# Designing an antibody Fv against a glutaredoxin domain-containing protein

The target is a glutaredoxin domain-containing protein from unclassified Caudoviricetes.

Target sequence: MKALIYSKQLCNYCVKAKALLEERGVSFELVDCTFSTELTKEMMNRSGQKTFPQIFLDGVHIGGCDDLVALDQSGGLIAG

Starting Fv, numbered sequentially along each chain: VH: QVQLVQSGAEVKKPGASVKVSCKASGYTFTKYSMQWVRQAPGQGLEWMGEIYPKEDTAEYTENFKDRVTMTRDTSTSTVYMELSSLRSEDTAVYYCARISSNLRRGTIDFVWGQGTLVTVSS VL: DIQMTQSPSSLSASVGDRVTITCGASENIDNDLNWYQQKPGKAPKLLIYGADNLKDGVPSRFSGSGSGTDFTLTISSLQPEDFATYYCQNYLLGDHTFGQGTKVEIK

Predicted starting complex, target first:
């Protein structure tokens, strides 16, 4: 299982989502949108959302931090 | 050490085009976007757009999107900004800038080129 | 586009003064705001990012505050090297709008 997180600096929910993935041993890539028009537009186009973080697992959009937490509570985050 | 070195000053006539270069060194050129900001004499800063060198894609502000083209040459680690149909109000210093953000370290840095004066006069 | 309005446009102050510059956004930009210092003939220098985070190497006399639409840059005790023009910049959702600048001059 590999995650991709659209994230930015000074985002508490981004920090929380990253910490959860680390705790569960899920491999992830960070996409730093902090100062990038292009990456922010990519995030919005792929997710349909304007908030951070936005999380994809194996290419499938999960949603934001709350959605990741809900998936974890149902046992859906497993190390590779 | 990260450096951005821009091409020299230019004098142009109205209606002409100008192409300013920005040569990058000291980092992986394709890893970061390059932004362009201009400043007319005695005026404030105006963001023009950015290029993402890996994808060779660019975003422009509405004010410039019909007149500006940003390109890059990965073999020379150089970004170009071309502004066409020049007017006297395009007289400005043009800066390239690279943003570095490291989410894991919580750090950011901006590196600016030295600026290129473009003078448009009849 | 989000408009950024700085106040005042210029001010005169003496070494040792407390200087306050404000930046107003036309819409809520959360804390996605940078402050820059620019001296004549030089490129801008980042001072503060995310409204209140001091960039490494910037003197602690500089501080930022605010969120939403109202932001403030404060210089607690003005030094000779602080006479410059200061700009705020919004970066919410990939925007890059600058304020018009505030020139800080010697009395």
């Amino acid at each position: 299982m590999k995650a991709l997180i659209y994230s930015k600096q000074l985002c508490n929910y981004c920090v929380k989502a990253k910490a959860l993935l680390e705790e569960r041993g899920v491999s992830f890539e960070l996409v730093d949108c902090t100062f990038s028009t292009e990456l922010t537009k990519e995030m919005m186009n792929r997710s349909g959302q304007k908030t951070f973080p936005q999380i994809f697992l194996d290419g499938v959009h999960i949603g934001g931090c709350d959605d990741l937490v809900a998936l974890d509570q149902s046992g859906g985050l497993i190390a590779g | 050490q990260v450096q951005l070195v821009q091409s020299g000053a230019e004098v142009k006539k109205p209606g002409a085009s100008v192409k300013v270069s920005c040569k990058a060194s000291g980092y992986t050129f394709t890893k970061y976007s390059m932004q362009w900001v201009r400043q007319a004499p005695g005026q404030g800063l105006e963001w023009m757009g950015e290029i993402y060198p890996k994808e060779d894609t660019a975003e422009y502000t509405e004010n410039f999107k019909d007149r500006v083209t940003m390109t890059r040459d990965t073999s020379t680690s150089t970004v170009y900004m071309e502004l066409s149909s020049l007017r006297s109000e395009d007289t400005a210093v043009y800066y390239c800038a690279r943003i570095s953000s490291n989410l894991r370290r919580g750090t950011i840095d901006f590196v600016w080129g030295q600026g290129t004066l473009v003078t448009v006069s009849s | 586009d989000i408009q950024m309005t700085q106040s005042p446009s210029s001010l005169s102050a003496s070494v040792g003064d407390r200087v306050t510059i404000t930046c107003g956004a036309s819409e809520n930009i959360d804390n996605d705001l940078n402050w820059y210092q620019q001296k004549p003939g030089k490129a801008p220098k980042l001072l503060i990012y995310g409204a209140d985070n001091l960039k490494d190497g910037v003197p602690s006399r500089f501080s930022g505050s605010g969120s939403g639409t109202d932001f403030t840059l404060t210089i607690s005790s003005l030094q000779p090297e602080d006479f410059a023009t200061y700009y705020c910049q919004n970066y919410l959702l990939g925007d890059h709008t600058f304020g018009q600048g505030t020139k800080v001059e010697i009395k």

Every structure and outcome here is a computed prediction, not a laboratory measurement.

## The CDR3 loops and their neighbours

Round 1 applies heavy-chain L103S to the starting design, which serves as the reference, and the edit is predicted to be severely damaging. L103, in CDR-H3, packs against target S7, K8, Q9 and D32. With serine there, no reliable binding pose emerges. Even polar residues offer carbon-rich surfaces for a leucine to cover, and serine is probably too short and too polar to do the same.

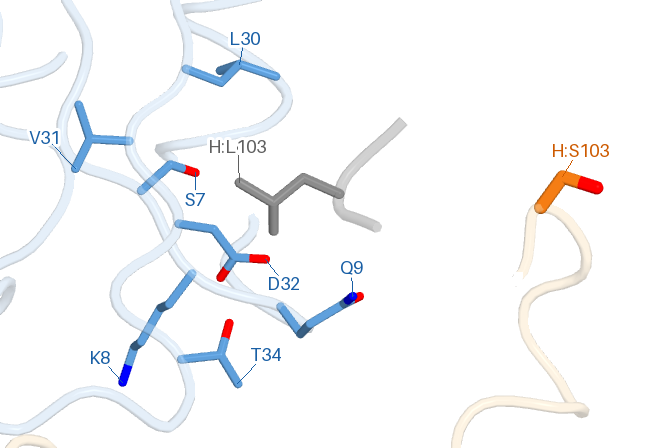
Heavy-chain L103S is laid onto the reference pose, with the old side chain in gray, the new one in orange and target residues, including S7, K8, Q9 and D32, in blue. Dashes in these pictures mark polar contacts in a single prediction; some don't hold up in repeat predictions, and the text doesn't count them.

In round 2, light-chain H96F scores far below the reference. The CDR-L3 histidine forms a hydrogen bond with target T37, whereas the phenylalanine variant cannot be placed on the target with confidence. Phenylalanine keeps a flat ring but lacks the ring nitrogens, which suggests that this position needs to offer the threonine a polar partner.

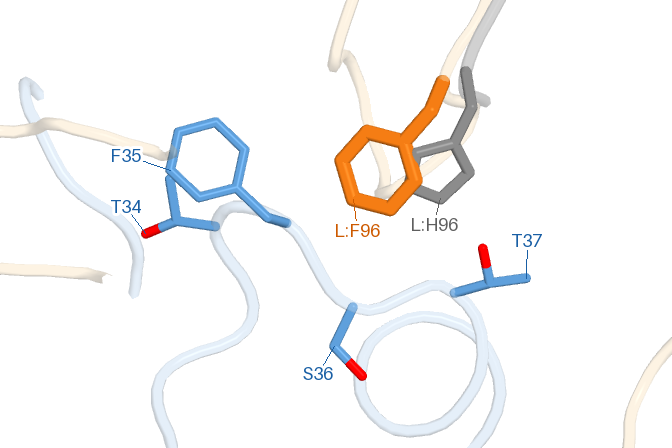
Light-chain H96F is superimposed on the reference pose beside target F35, S36 and T37.

Round 3 introduces light-chain Y91P, and predicted affinity is much lower. Y91, also in CDR-L3, rests against target F35, and the proline variant has no dependable pose. Proline removes the aromatic surface and constrains the backbone, so either lost packing or a distorted loop could be responsible.

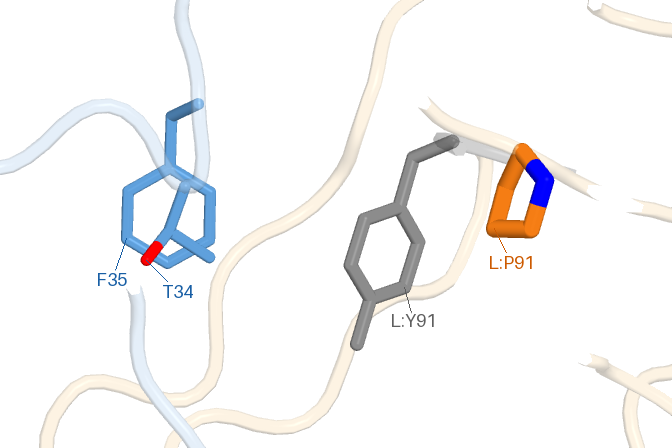
Light-chain Y91P is shown with target T34 and F35.

Light-chain N34E, in round 4, is expected to give a far weaker binder. N34 in CDR-L1 only grazes target F35, yet replacing it leaves the binding mode uncertain. So slight a contact does not explain the result. One possibility is that the longer, charged glutamate is hard to accommodate beside a nonpolar ring.

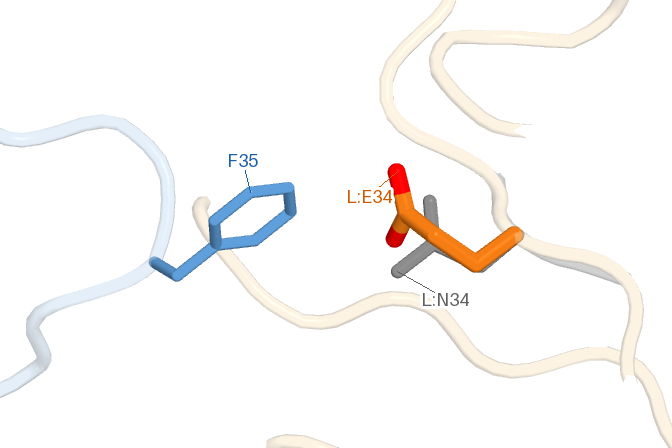
Light-chain N34E is overlaid on the reference pose near target F35.

With heavy-chain S101G in round 5, the modelled interface deteriorates sharply. The CDR-H3 serine forms a hydrogen bond with target D32, and the glycine variant finds no convincing pose. Glycine has no hydroxyl to offer the carboxylate, and its flexibility may also loosen the loop.

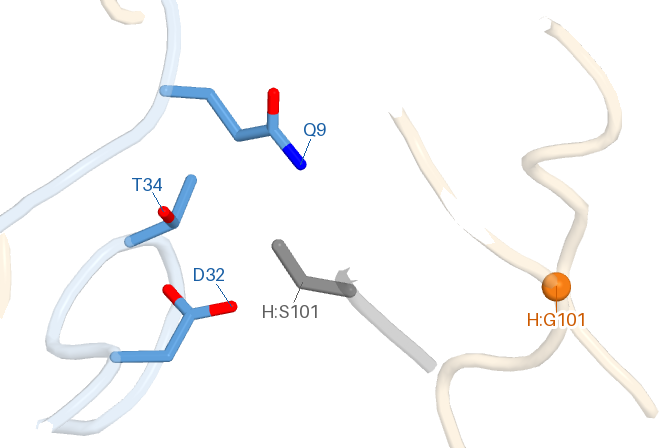
Heavy-chain S101G is placed on the reference pose with target Q9, D32 and T34.

Round 6 tests light-chain L93I, which scores far below the reference. L93 in CDR-L3 lies against target T40 and K50, but with isoleucine the complex is no longer modelled reliably. The side chains are equal in size and similarly hydrophobic, so shape is the likely issue: isoleucine branches closer to the backbone.

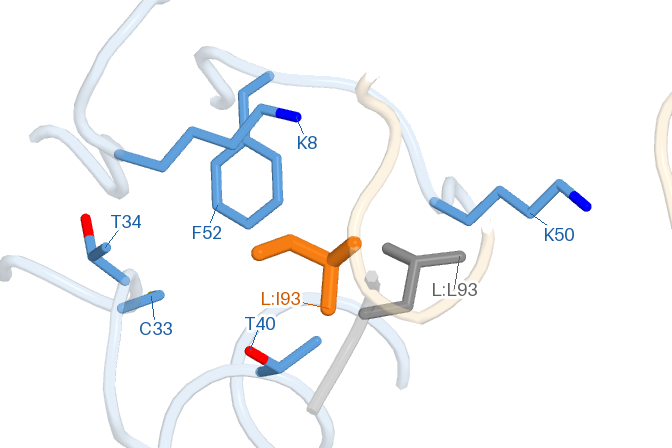
Light-chain L93I appears among target residues that include T40, K50 and F52.

Heavy-chain S101K, in round 7, is predicted to be highly damaging. Lysine might in principle replace the serine's hydrogen bond to target D32 with a salt bridge, but no trustworthy pose results. Complementary charge helps only if the geometry allows it, and lysine is probably too long here. The starting design remains the reference.

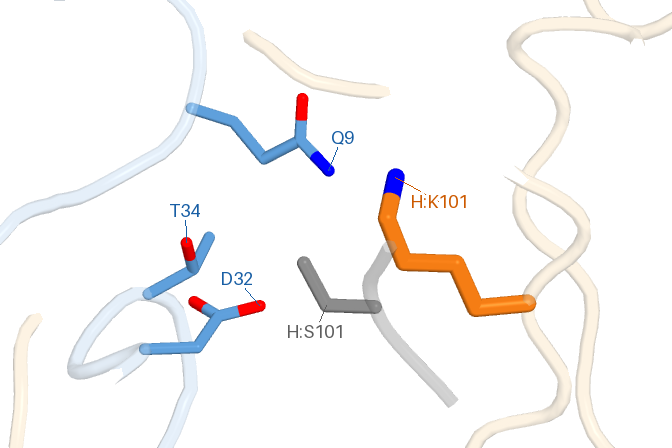
Heavy-chain S101K is laid over the reference pose next to target Q9, D32 and T34.

## Around target Q9, L10 and F35

In round 8, heavy-chain G106N is predicted to be advantageous. The CDR-H3 glycine makes only marginal contact with target Q9. Asparagine packs against target L10 and forms a hydrogen bond with its backbone, a plausible source of the gain, since a short amide is well suited to pairing with exposed main chain.

Other contacts shift too. Light-chain H96 gains packing with target F35, while heavy-chain L103 loses it with target S7, heavy-chain R104 with target L30, and light-chain Y49 with target L10. The design carrying G106N becomes the reference.

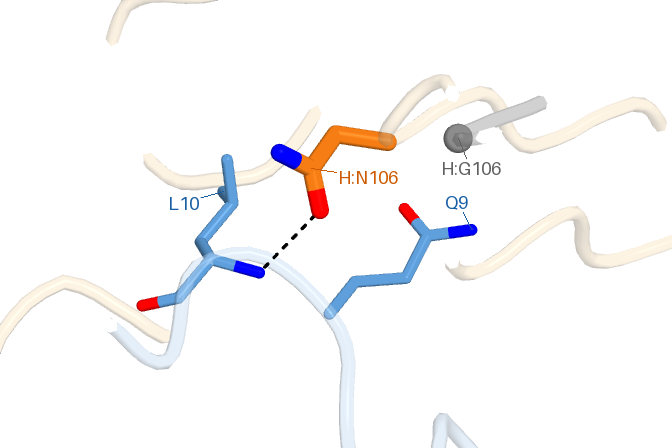
Heavy-chain G106N is shown beside target Q9 and L10.

Round 9 makes the light-chain edit Y91N, and predicted affinity is lower. Asparagine still packs against target F35, but a small polar amide presumably covers the ring less well than tyrosine does. Elsewhere, heavy-chain Y52 gains a hydrogen bond to the backbone of target E38 as heavy-chain E50 loses one, and heavy-chain E55 comes near the like charge of that glutamate. Heavy-chain L103 recovers its contact with target S7, but heavy-chain N106 stops packing against target L10. The tyrosine is retained.

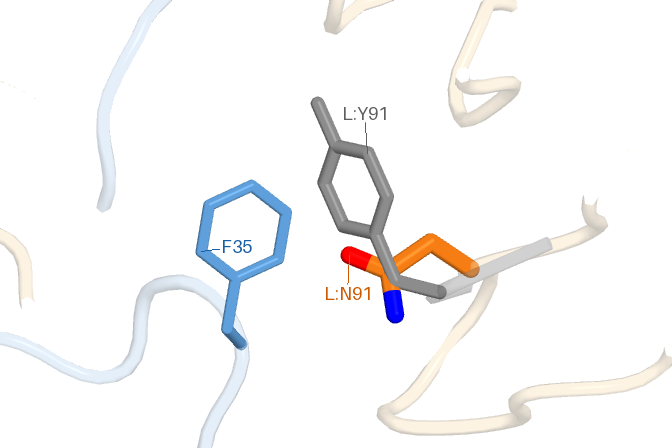
Light-chain Y91N is drawn with target F35.

Light-chain N53R, in round 10, is predicted to be tolerated, scoring about level with the reference. Both asparagine and arginine at this CDR-L2 position pack against target L10. A leucine side chain offers the added charge nothing to pair with, which may be why nothing is gained. The edit is not carried forward.

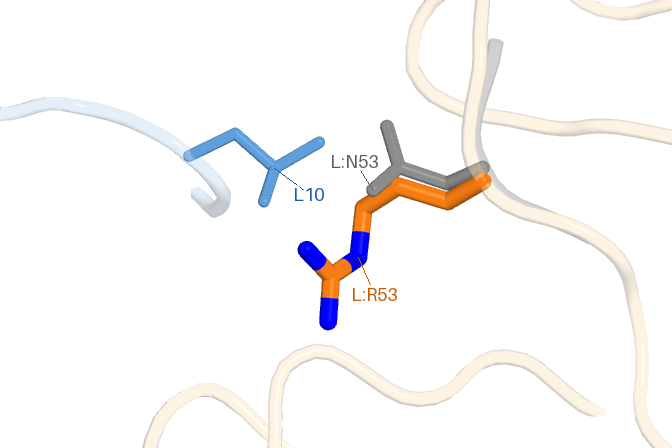
Light-chain N53R is shown next to target L10.

Round 11 tries heavy-chain S101G in the design containing N106, and it scores far below the reference. The serine now forms hydrogen bonds with target Q9 as well as D32. Glycine again yields no reliable pose, so the gain from N106 apparently cannot make up for losing the serine.

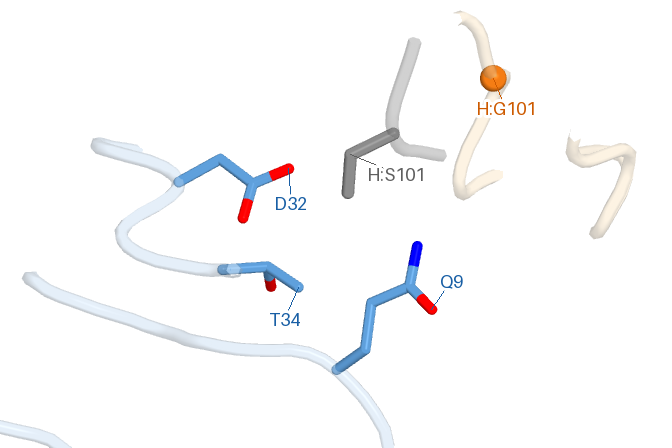
Heavy-chain S101G is superimposed on the reference pose by target Q9, D32 and T34.

In round 12, heavy-chain S101K on the same background is expected to make a much weaker binder. The serine's bonds to target Q9 and D32 give way to an uncertain binding mode. Lysine can donate hydrogen bonds, but its amine probably sits too far from the backbone to stand in for the hydroxyl.

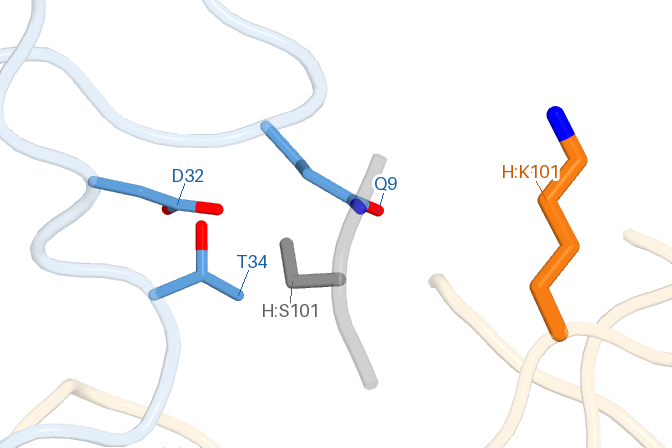
Heavy-chain S101K is overlaid on the reference pose with target Q9, D32 and T34.

Round 13 brings heavy-chain S101F, and the modelled interface deteriorates greatly. Phenylalanine is bulky, its ring cannot replace the hydrogen bonds to target Q9 and D32, and the variant has no credible pose. Together, the glycine, lysine and phenylalanine results suggest that this position needs both small size and a polar group. Serine stays.

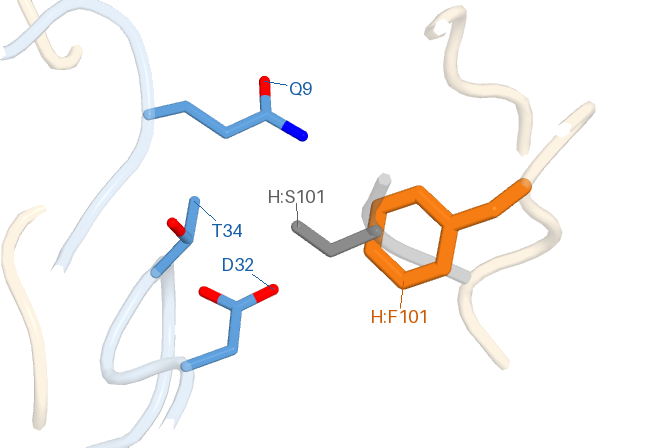
Heavy-chain S101F is placed on the reference pose near target Q9, D32 and T34.

## CDR-H2 and the target helix

With heavy-chain P53H in round 14, the modelled interface improves. The CDR-H2 proline has no persistent contact with the target. Histidine packs against target E38 and L39 and forms hydrogen bonds with E38 through both its side chain and its backbone. Unlike proline, it has a backbone NH and a polar ring, both suitable partners for a glutamate.

The neighbouring heavy-chain K54 gains a backbone hydrogen bond to target E38 and a salt bridge with target E42. In exchange, heavy-chain T57 loses its hydrogen bond to E38 and heavy-chain E59 its packing there, while heavy-chain E50 loses its bond to the E38 backbone and lies near that residue's negative charge. The benefit probably reflects the whole loop settling differently against the helix. P53H joins G106N in the reference.

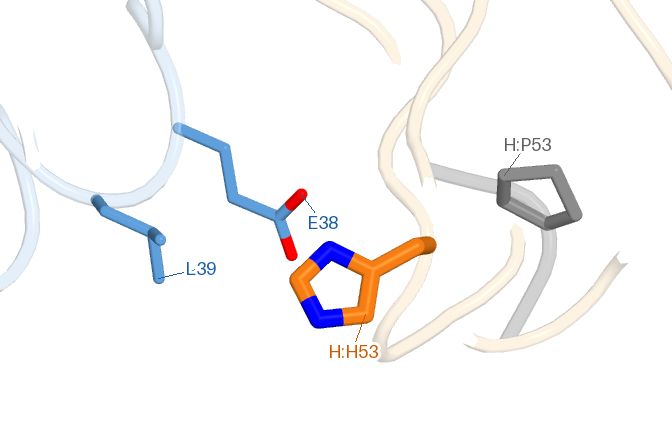
Heavy-chain P53H is shown with target E38 and L39, the earlier binder laid onto the new pose.

## The F35 site and CDR-L2

In round 15, heavy-chain I99L scores above the reference. The CDR-H3 isoleucine packs against target F35, whereas leucine only brushes it. Heavy-chain E50 regains its hydrogen bond to the backbone of target E38, and heavy-chain L103 loses a backbone hydrogen bond to target D32. These contacts do not clearly explain the gain, though the altered branching may let nearby residues fit better. I99L is carried into the reference.

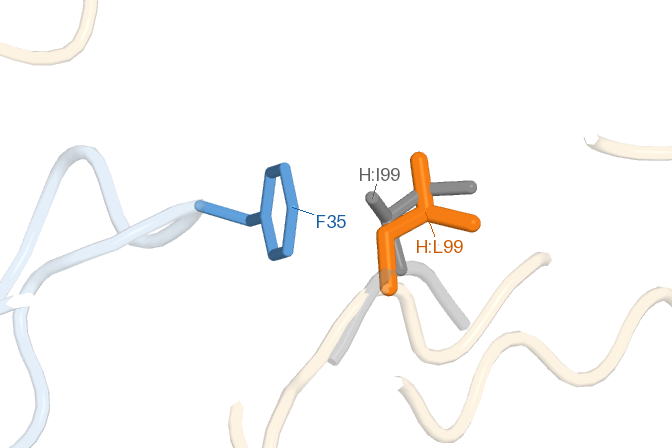
Heavy-chain I99L is drawn beside target F35.

Round 16 applies light-chain Y91N to this updated design, and predicted affinity is far lower. The tyrosine now packs against target T34 and F35, while asparagine scarcely reaches either. The penalty is larger than in round 9, and with the proline result it suggests that a broad aromatic side chain matters here. Y91 is kept.

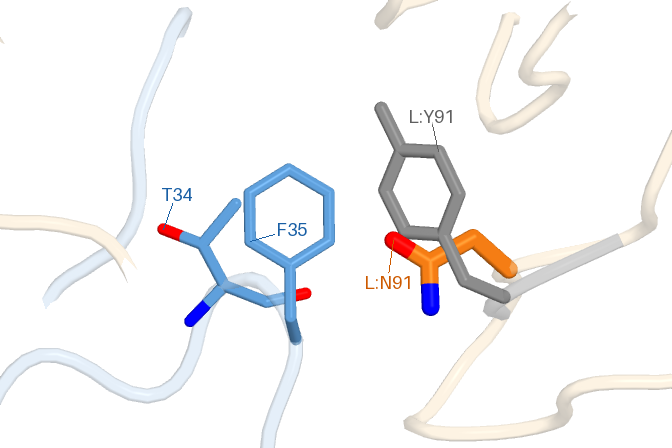
Light-chain Y91N appears with target T34 and F35.

Light-chain K55L, in round 17, is predicted to be tolerated, with essentially no change. Neither lysine nor leucine at this CDR-L2 position makes a lasting contact with the target, which probably explains why exchanging a charge for a hydrophobic group matters so little. The reference keeps its lysine.

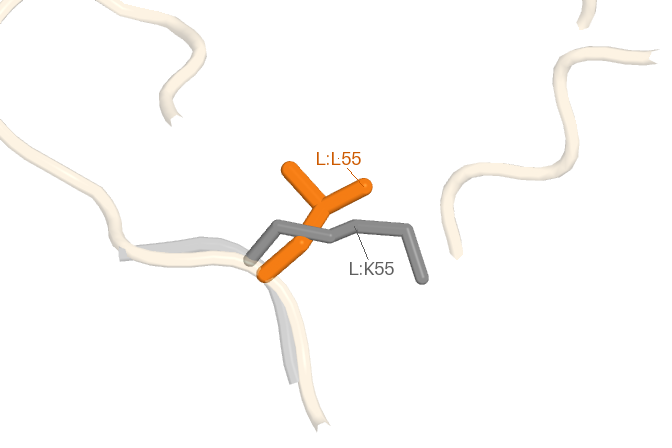
Light-chain K55L is shown with no target residue close enough to be drawn.

## The assembled complex

The best design overall carries heavy-chain P53H, I99L and G106N, with the light chain unchanged. It scores far above the starting design, and its interface is predicted with confidence. The contacts between heavy-chain N106 and target L10 are not among its main interactions, so that edit's lasting role is less certain.

Final sequence: VH: QVQLVQSGAEVKKPGASVKVSCKASGYTFTKYSMQWVRQAPGQGLEWMGEIYHKEDTAEYTENFKDRVTMTRDTSTSTVYMELSSLRSEDTAVYYCARLSSNLRRNTIDFVWGQGTLVTVSS VL: DIQMTQSPSSLSASVGDRVTITCGASENIDNDLNWYQQKPGKAPKLLIYGADNLKDGVPSRFSGSGSGTDFTLTISSLQPEDFATYYCQNYLLGDHTFGQGTKVEIK

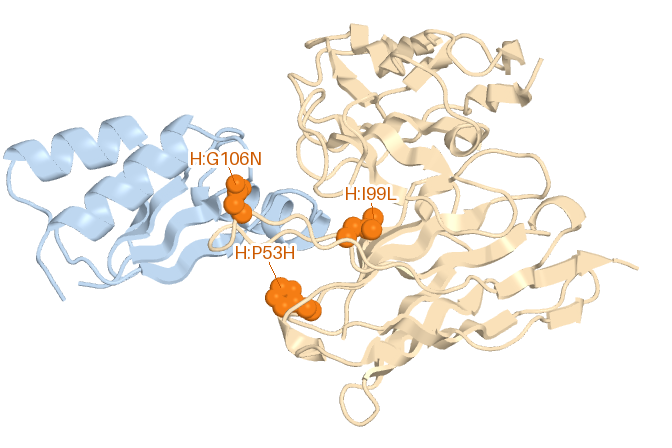
The whole final complex shows the target in pale blue, the binder in pale orange and the side chains that differ from the start as orange spheres.

## What this target wants from a binder

The predictions favor a largely nonpolar setting for target F35, formed by light-chain Y91 and heavy-chain I108 and F110, with heavy-chain Q35 bonding to its backbone. Light-chain position 91 does best as tyrosine, and heavy-chain position 99 prefers leucine to isoleucine despite making less contact.

Around target S7 to L10 and D32, they favor a small hydroxyl at heavy-chain 101, a leucine for packing at heavy-chain 103, and asparagine over glycine at heavy-chain 106. Along the helix from target T37 to E42, they favor histidines able to form hydrogen bonds at light-chain 96 and heavy-chain 53, and leucine at light-chain 93. Modelled salt bridges link heavy-chain K54 to target E42, heavy-chain E59 to target K41, and light-chain D32 to target K8, although no edit tests them directly.

The predictions argue against removing or enlarging the heavy-chain S101 side chain, shrinking heavy-chain L103 or light-chain Y91, putting a nonpolar ring at light-chain 96, or placing glutamate at light-chain 34. Even isoleucine is a poor substitute for light-chain L93. Light-chain positions 53 and 55 accept the edits tried, but with no predicted benefit.